Mutating a minibinder against SAP18

The target was histone deacetylase complex subunit SAP18 from Tieghemiomyces parasiticus.

Target sequence: MAANTKQYDDSAFLQSAVDRERSTPFLLRIFYNFGSNNALSKYNARRQNLPNELQVYTWRDATLKEIASLIQEVVKEARSPTATLRFHLVYPNPLLNQYSEKPLGTVVNGAVSPSDKLTLADCRLVIGDFLDVAILTGAVDTRSHSQSPDSPQSDHNSDSEHQAKKPRRDV

Starting binder sequence: MSDEAKRRVARRLAEEIGMAYGYQGEEARENARLVLDFARSAEDAVDRFVEQFREQIERKGIDEEPLRERLRAIVEPYFA

The predicted pose of the binder on its target:
């Protein structure tokens, strides 16, 4: 018999309710933005100014759909029938002394999305991580990138494939 | 039990967690306060702390029993 019974209560009925009642929720800071996810540079600035913040108390078994519902309770654009919420994990990277980001998935209003059932634990979120959420309404198909794609003008940084003088710069 | 005493204990708990896991700052203090708000005893507080940070404890390979002893010493005066 496994010795993990101390962490769990007993009956199936009580397990779900008692787990959240016996588990302390944690503070999750959610930063949202309209039309795109926040640029990672906003997290790495010396004095952060991310104006669209929501703080929730939740558990690691919360799903992205559950988090989307919490956002929708306070952000009216997130309730739009055409809205899509795109989730990124923002986490501290101790080797770089900076935040890094990782895409997680999307929740689409009025539809079933593959990411709906992903939990924060599935995303490997730990205390101290943030969620960044882009709220996309039906005004654009794919974030309007068809208008002005980024022109790689400043990309003479060369990779020295063999010391060749390619314009690509390697550090 | 005053709000000042709770903040003082929460700060010490957050410092202990930060030393063990490299996690510090306002979020650590707020989560420590949350544990103290829910806990019914010193032992309950220690249990709740360990559960809340279980993922980090496992990732870092932290020995749980010595951590529990340090946490207990921090919280016992609050519940005495």

All structures and binding changes here were computed by a prediction model, not measured in the lab.

The predicted outcome of E30L+N31V was a loss of binding. On the binder's second helix, Glu30 had touched target Leu27 and hydrogen-bonded to Tyr57, while Asn31 lay against target Phe26 and Ile127 and bonded to the Leu27 backbone. Neither aliphatic side chain can make such bonds, which may be why the model could not place the variant reliably.

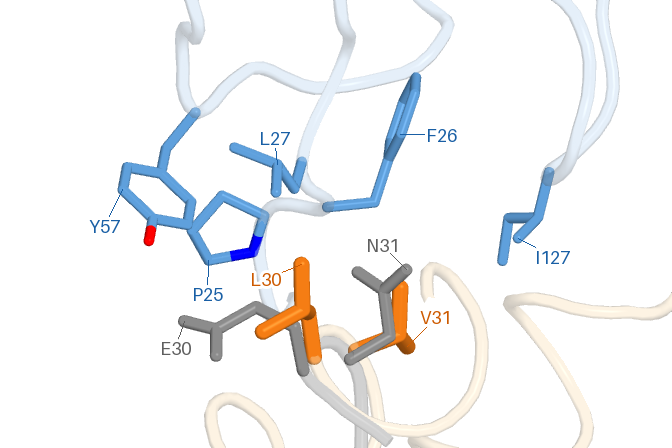
E30L+N31V near target Phe26, Leu27, Tyr57 and Ile127, with old side chains gray, new ones orange and target residues blue. In every panel, a dashed line is a polar contact in that particular model; the text counts only contacts that most of the models share.

Under F53R+Q56R, predicted affinity went down. Phe53 and Gln56, on the third helix, had rested on target Ile127 and Val126, respectively. No convincing complex emerged, perhaps because this greasy loop is a poor home for positive charges.

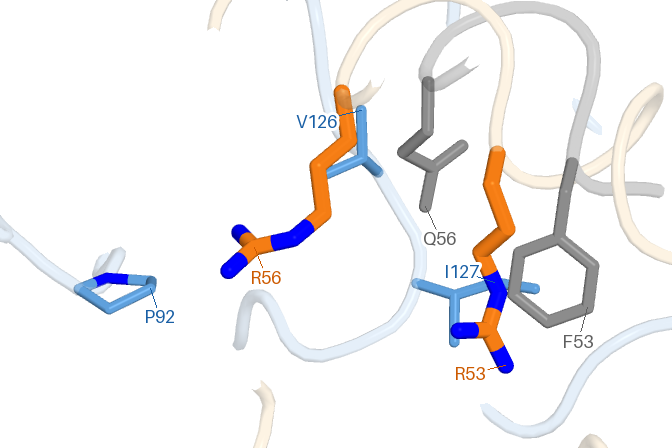
F53R+Q56R near target Val126 and Ile127.

Q56I was about neutral for predicted binding. Isoleucine did not hold the contact with target Val126, and as the binder shifted, its Glu27 traded packing on target Arg29 for Gly128. Gln56 seemed dispensable here, but the starting design remained the template.

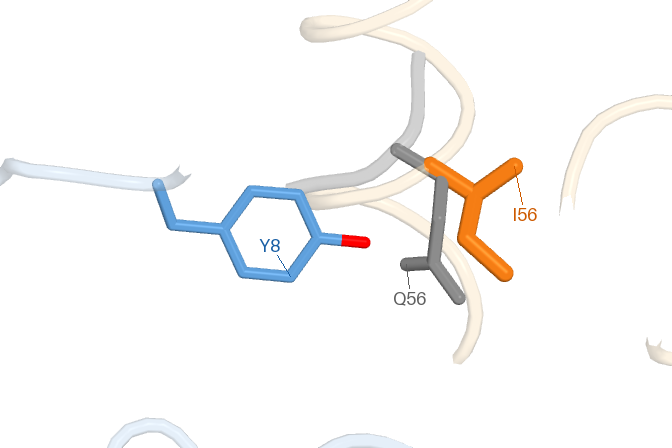
Q56I near target Tyr8, with the old binder laid onto the new pose.

For E30Q+Q56R, the prediction was a loss of affinity. Glutamine could in principle have preserved Glu30's hydrogen bond to target Tyr57, yet the binding mode became uncertain. Arginine in place of Gln56, beside target Val126, had now appeared in both this and an earlier losing pair, making it a suspect.

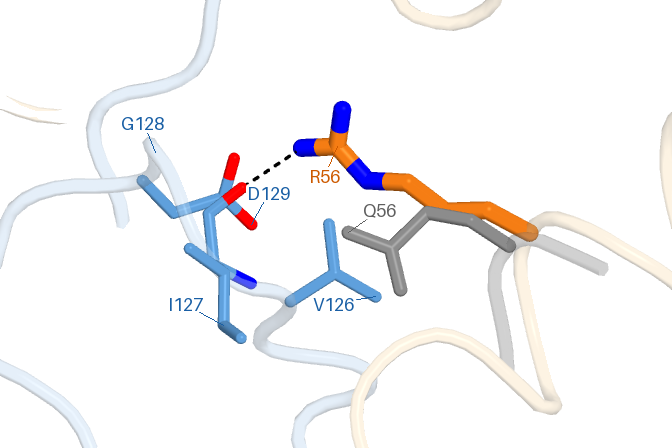
Q56R near target Val126, Ile127, Gly128 and Asp129.

R48D+E55W led to a predicted loss of binding, with no dependable pose. On the third helix, Arg48 had hydrogen-bonded to target Thr24 and the Arg22 backbone, and Glu55 had packed on target Val126 and formed a salt bridge with Arg60. Aspartate lacks arginine's hydrogen-bond donors and tryptophan lacks glutamate's charge, so either could have been responsible.

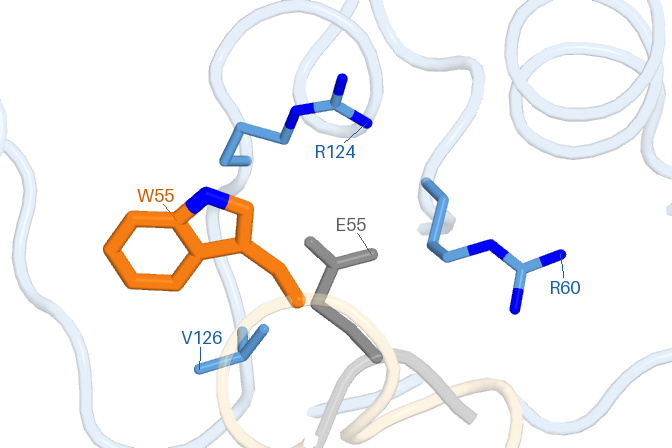
E55W near target Arg60, Arg124 and Val126.

With E27Q+N31Y, modelled affinity fell. The first mutation removed the charge that paired the second helix with target Arg29. The second put a bulky ring where Asn31 had bonded to the target's Leu27 backbone. The model found no clear fit, and the two effects could not be separated.

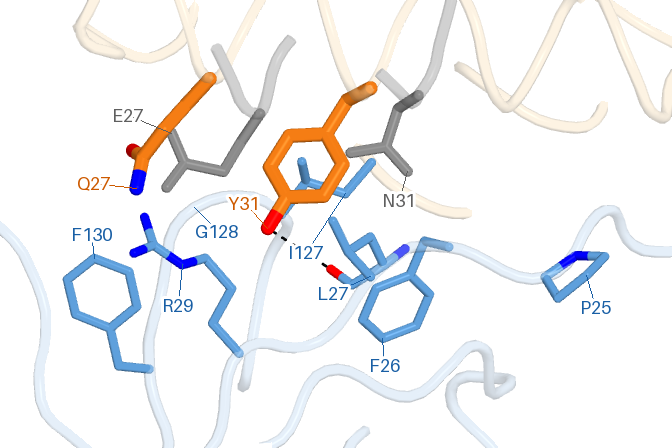
E27Q+N31Y near target Phe26, Leu27, Arg29 and Ile127.

A14V was strongly favorable for predicted binding. Position 14, on the first helix, made no lasting target contact as either residue. The pose nevertheless moved: binder Tyr23 left target Ile127 and Gly128 for Tyr99, and binder Glu27 swapped packing on Arg29 for Gly128. Valine may have altered how the binder's helices sit together, though the contacts do not establish a cause. This variant became the template.

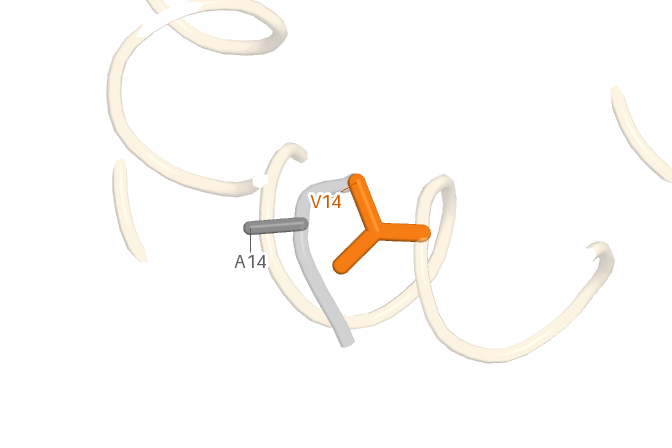
A14V, with no target residue close enough to be drawn.

The prediction for Y23D+E30I was a large loss of affinity. Tyr23, in the loop before the second helix, had packed on target Tyr99, which the short, charged aspartate only grazed. Position 30 just brushed target Leu27 before and after. The binder shifted, and its Leu34 came off target Thr24 and Pro25. Losing the aromatic contact is a plausible but untested explanation.

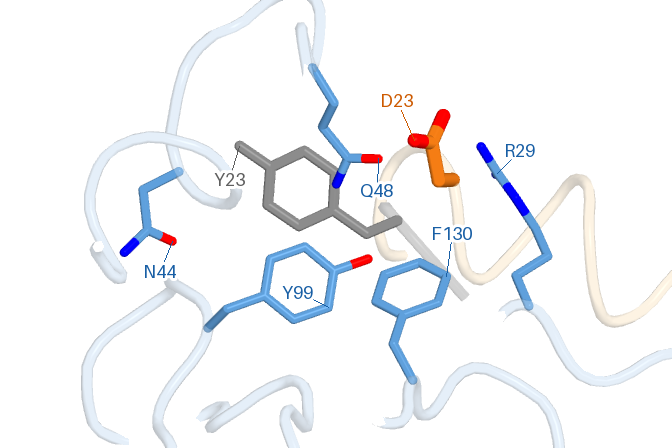
Y23D near target Arg29, Tyr99 and Phe130.

The computed outcome of L34M+R48G was a large loss of binding. Leu34, on the second helix, had covered target Thr24, Pro25, Phe26 and Tyr57. Methionine is more flexible, while glycine removes Arg48's side-chain bonds to target Arg22 and Thr24 and tends to weaken helices. With both changes, the complex was poorly defined.

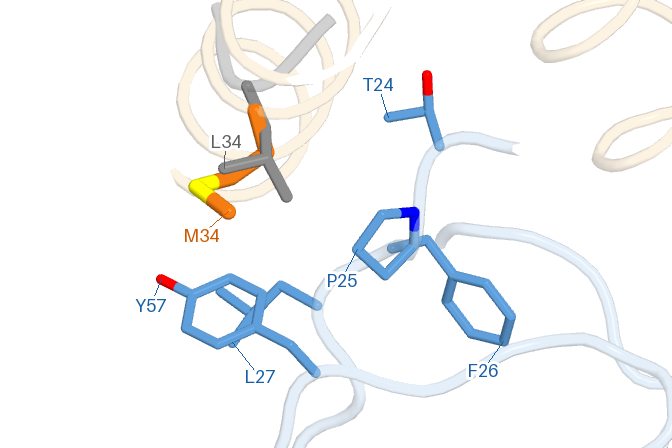
L34M near target Thr24, Pro25, Phe26 and Tyr57.

Under Q56R alone, predicted affinity dropped steeply. In this template, Gln56 packed on target Val126 and hydrogen-bonded to the Ile127 backbone, whereas the variant had no trustworthy pose. Since isoleucine had been tolerated in the starting design, arginine's length or charge may have mattered more than the missing glutamine.

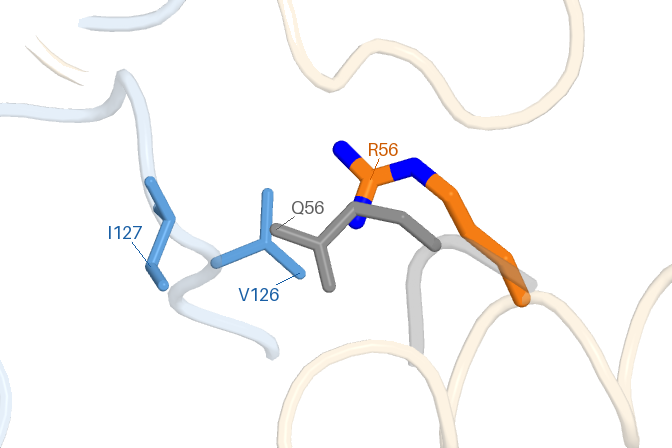
Q56R near target Val126 and Ile127, with the variant laid onto the earlier design's pose.

E55F was strongly unfavorable for predicted binding. Phenylalanine still packed on target Val126 but gave up Glu55's salt bridges to Arg60 and Arg124. In the shifted pose, binder Arg59 also lost its bond to the Arg124 backbone. New hydrogen bonds from binder Tyr23 to target Asn97 and Gln98 evidently did not compensate.

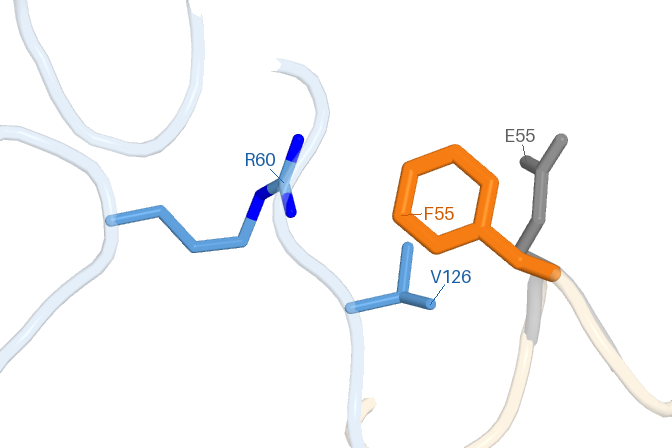
E55F near target Arg60 and Val126, with the old binder laid onto the new pose.

For R48N, the model predicted a gain of affinity. Asparagine kept the bond to the target's Arg22 backbone, bonded to the backbone of Thr24, and packed on Ser23 and Thr24. A short, neutral amide may let this target loop lie closer. As the pose adjusted, binder Met19 reached target Val126, Tyr23 bonded to target Asn97, and Gln24 to target Asp129, although binder Leu34 and Phe38 lost packing around target Pro25. R48N joined A14V in the template.

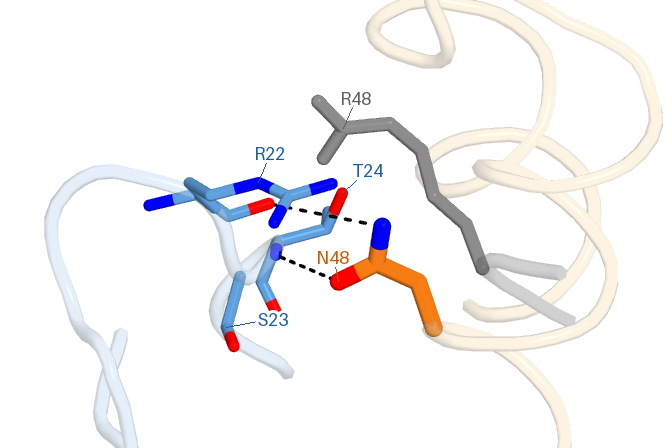
R48N near target Arg22, Ser23 and Thr24.

E30H+R54A brought a predicted gain in binding. Glu30 no longer had a stable target contact, whereas histidine packed on target Leu27. Trimming Arg54, on the third helix, left only a glancing contact with target Arg60, and binder Glu51 gained a hydrogen bond to target Ser23. Better packing, relief of repulsion between the arginines, or both may have helped. Both mutations were carried forward.

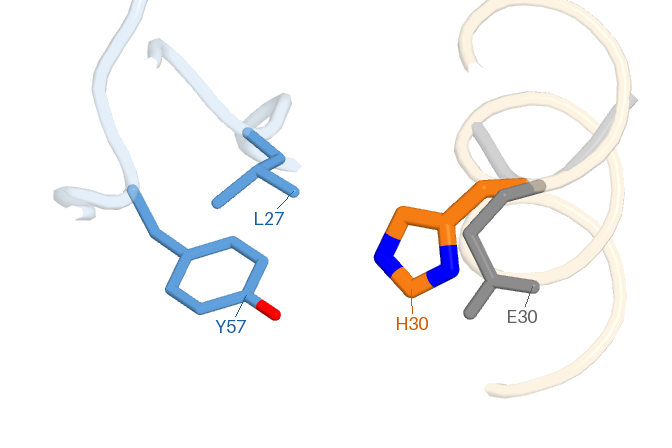
E30H near target Leu27 and Tyr57.

With Q52K+E55Q, expected affinity fell sharply. Lys52, on the third helix, kept glutamine's bonds to the target's Thr24 and Pro25 backbone and its packing on Phe26, and even added contacts with Thr24 and Ile127. Gln55, however, lost the salt bridge to target Arg124 and the contact with Leu125, while binder Arg59 let go of the Arg124 backbone. Both mutations made the binder more positive near target arginines, a possible shared cost.

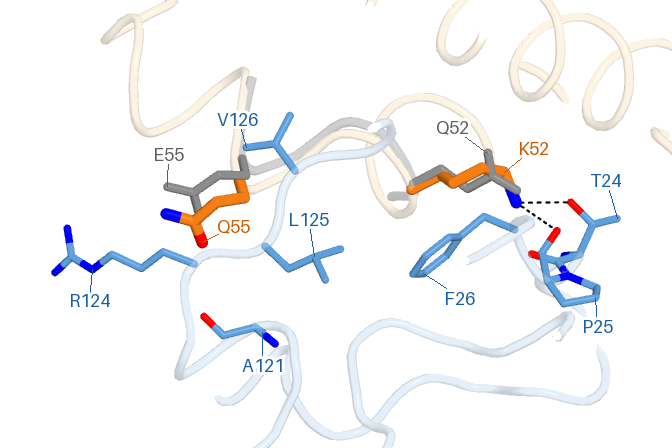
Q52K+E55Q near target Thr24, Pro25, Phe26, Arg124 and Val126.

E55L was unfavorable for predicted binding. Leucine packed on target Arg124 and Val126 but offered no salt bridge and missed Leu125. Binder Met19 and Arg59 also came away from Val126. Hydrophobic contact seemed an inadequate substitute for the carboxylate.

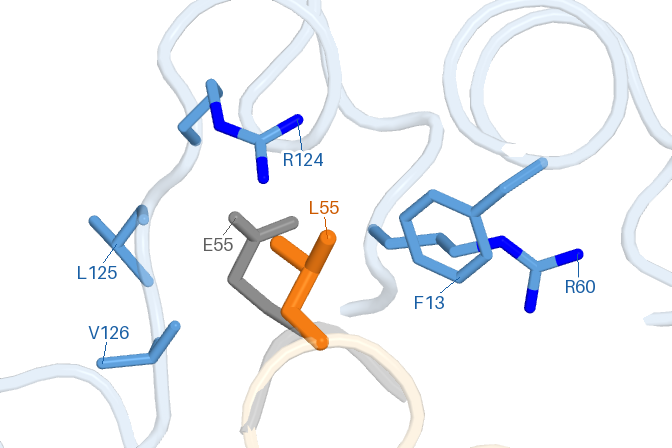
E55L near target Arg60, Arg124, Leu125 and Val126.

For E55F on the updated template, the prediction was a large loss of affinity. The ring lay against target Ala121 and Arg124, without glutamate's salt bridge or its contacts with Leu125 and Val126. Binder Asn48 and Arg59 lost their bonds to the target's Arg22 and Arg124 backbone. Binder Glu51 gained a salt bridge to target Arg60, apparently too little to make up the difference.

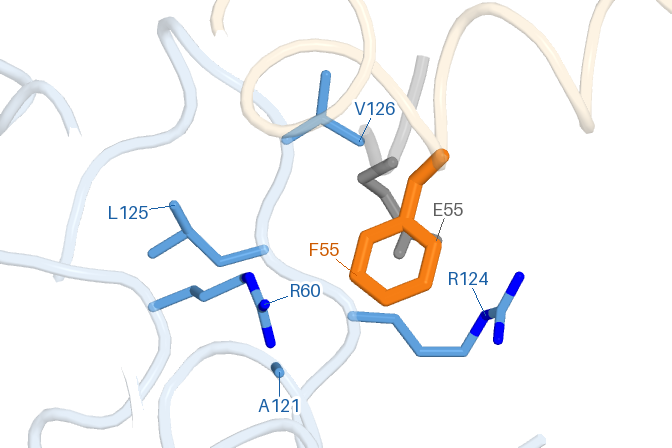
E55F near target Ala121, Arg124, Leu125 and Val126.

The predicted result of M19F+A28Y was a large loss of binding. Tyr28, on the second helix, packed on target Ile127, which alanine had scarcely reached, but Phe19 lost the loop methionine's contact with target Val126. Binder Tyr23 moved toward target Gly128 and Asp129, giving up its Asn97 backbone bond and its packing on Gln98 and Tyr99. The added bulk may have displaced the binder's loop.

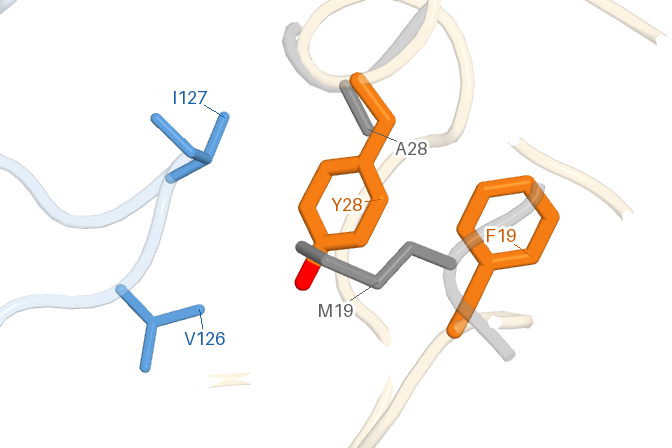
M19F+A28Y near target Val126 and Ile127.

Under F38V+E55V, predicted affinity went down. Val38, on the second helix, packed on target Thr24, which phenylalanine had only skimmed. Val55 kept the packing from target Arg124 to Val126 and added Ala121, but could not form the salt bridge. Binder Glu51 and Gln52 also lost hydrogen bonds to target Ser23 and Thr24. The missing charge again offered a likely explanation, though this pair did not isolate it.

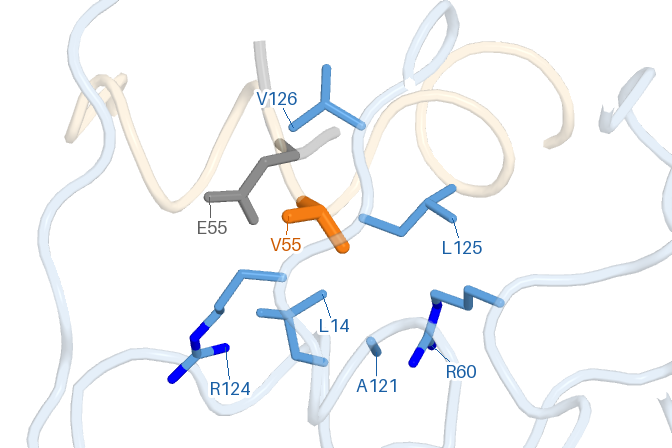
E55V near target Ala121, Arg124, Leu125 and Val126.

The best design was therefore A14V+E30H+R48N+R54A, with a confidently modelled interface and far better predicted binding than the start.

Final sequence: MSDEAKRRVARRLVEEIGMAYGYQGEEARHNARLVLDFARSAEDAVDNFVEQFAEQIERKGIDEEPLRERLRAIVEPYFA

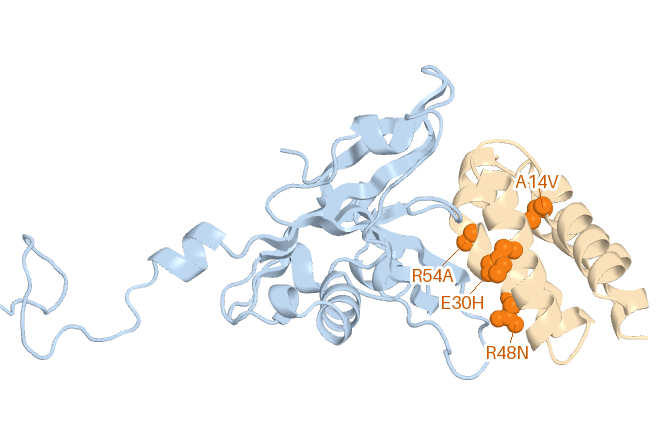
The final complex, with the target pale blue, the binder pale orange and side chains that differ from the start as orange spheres.

Against SAP18, the predictions favor a binder that combines polar contacts to the target's loops with packing on its hydrophobic residues. The clearest preference is for glutamate at binder position 55, paired with target Arg124 and lying along Leu125 and Val126; every variant that replaced it fared worse. Asparagine is favored over arginine at 48, where it joins Gln52 in bonding to the backbone of the target's Arg22 to Pro25 stretch. Valine is favored at 14, away from the interface, and His30 against target Leu27 is favored together with Ala54 near target Arg60.

The rest of the modelled interface, whose positions were not tested singly, suggests keeping an aromatic Tyr23 against target Asn97 to Tyr99, a polar Gln24 at Asp129, an acidic Glu27 at Arg29 and a small amide, Asn31, at the Leu27 backbone. Binder Met19, Leu34 and Phe53 supply hydrophobic cover for target Val126, Tyr57 and Ile127, respectively. The predictions argue against arginine at 56, against enlarging 19 and 28 together, and against trading the charge at 55 for hydrophobic packing.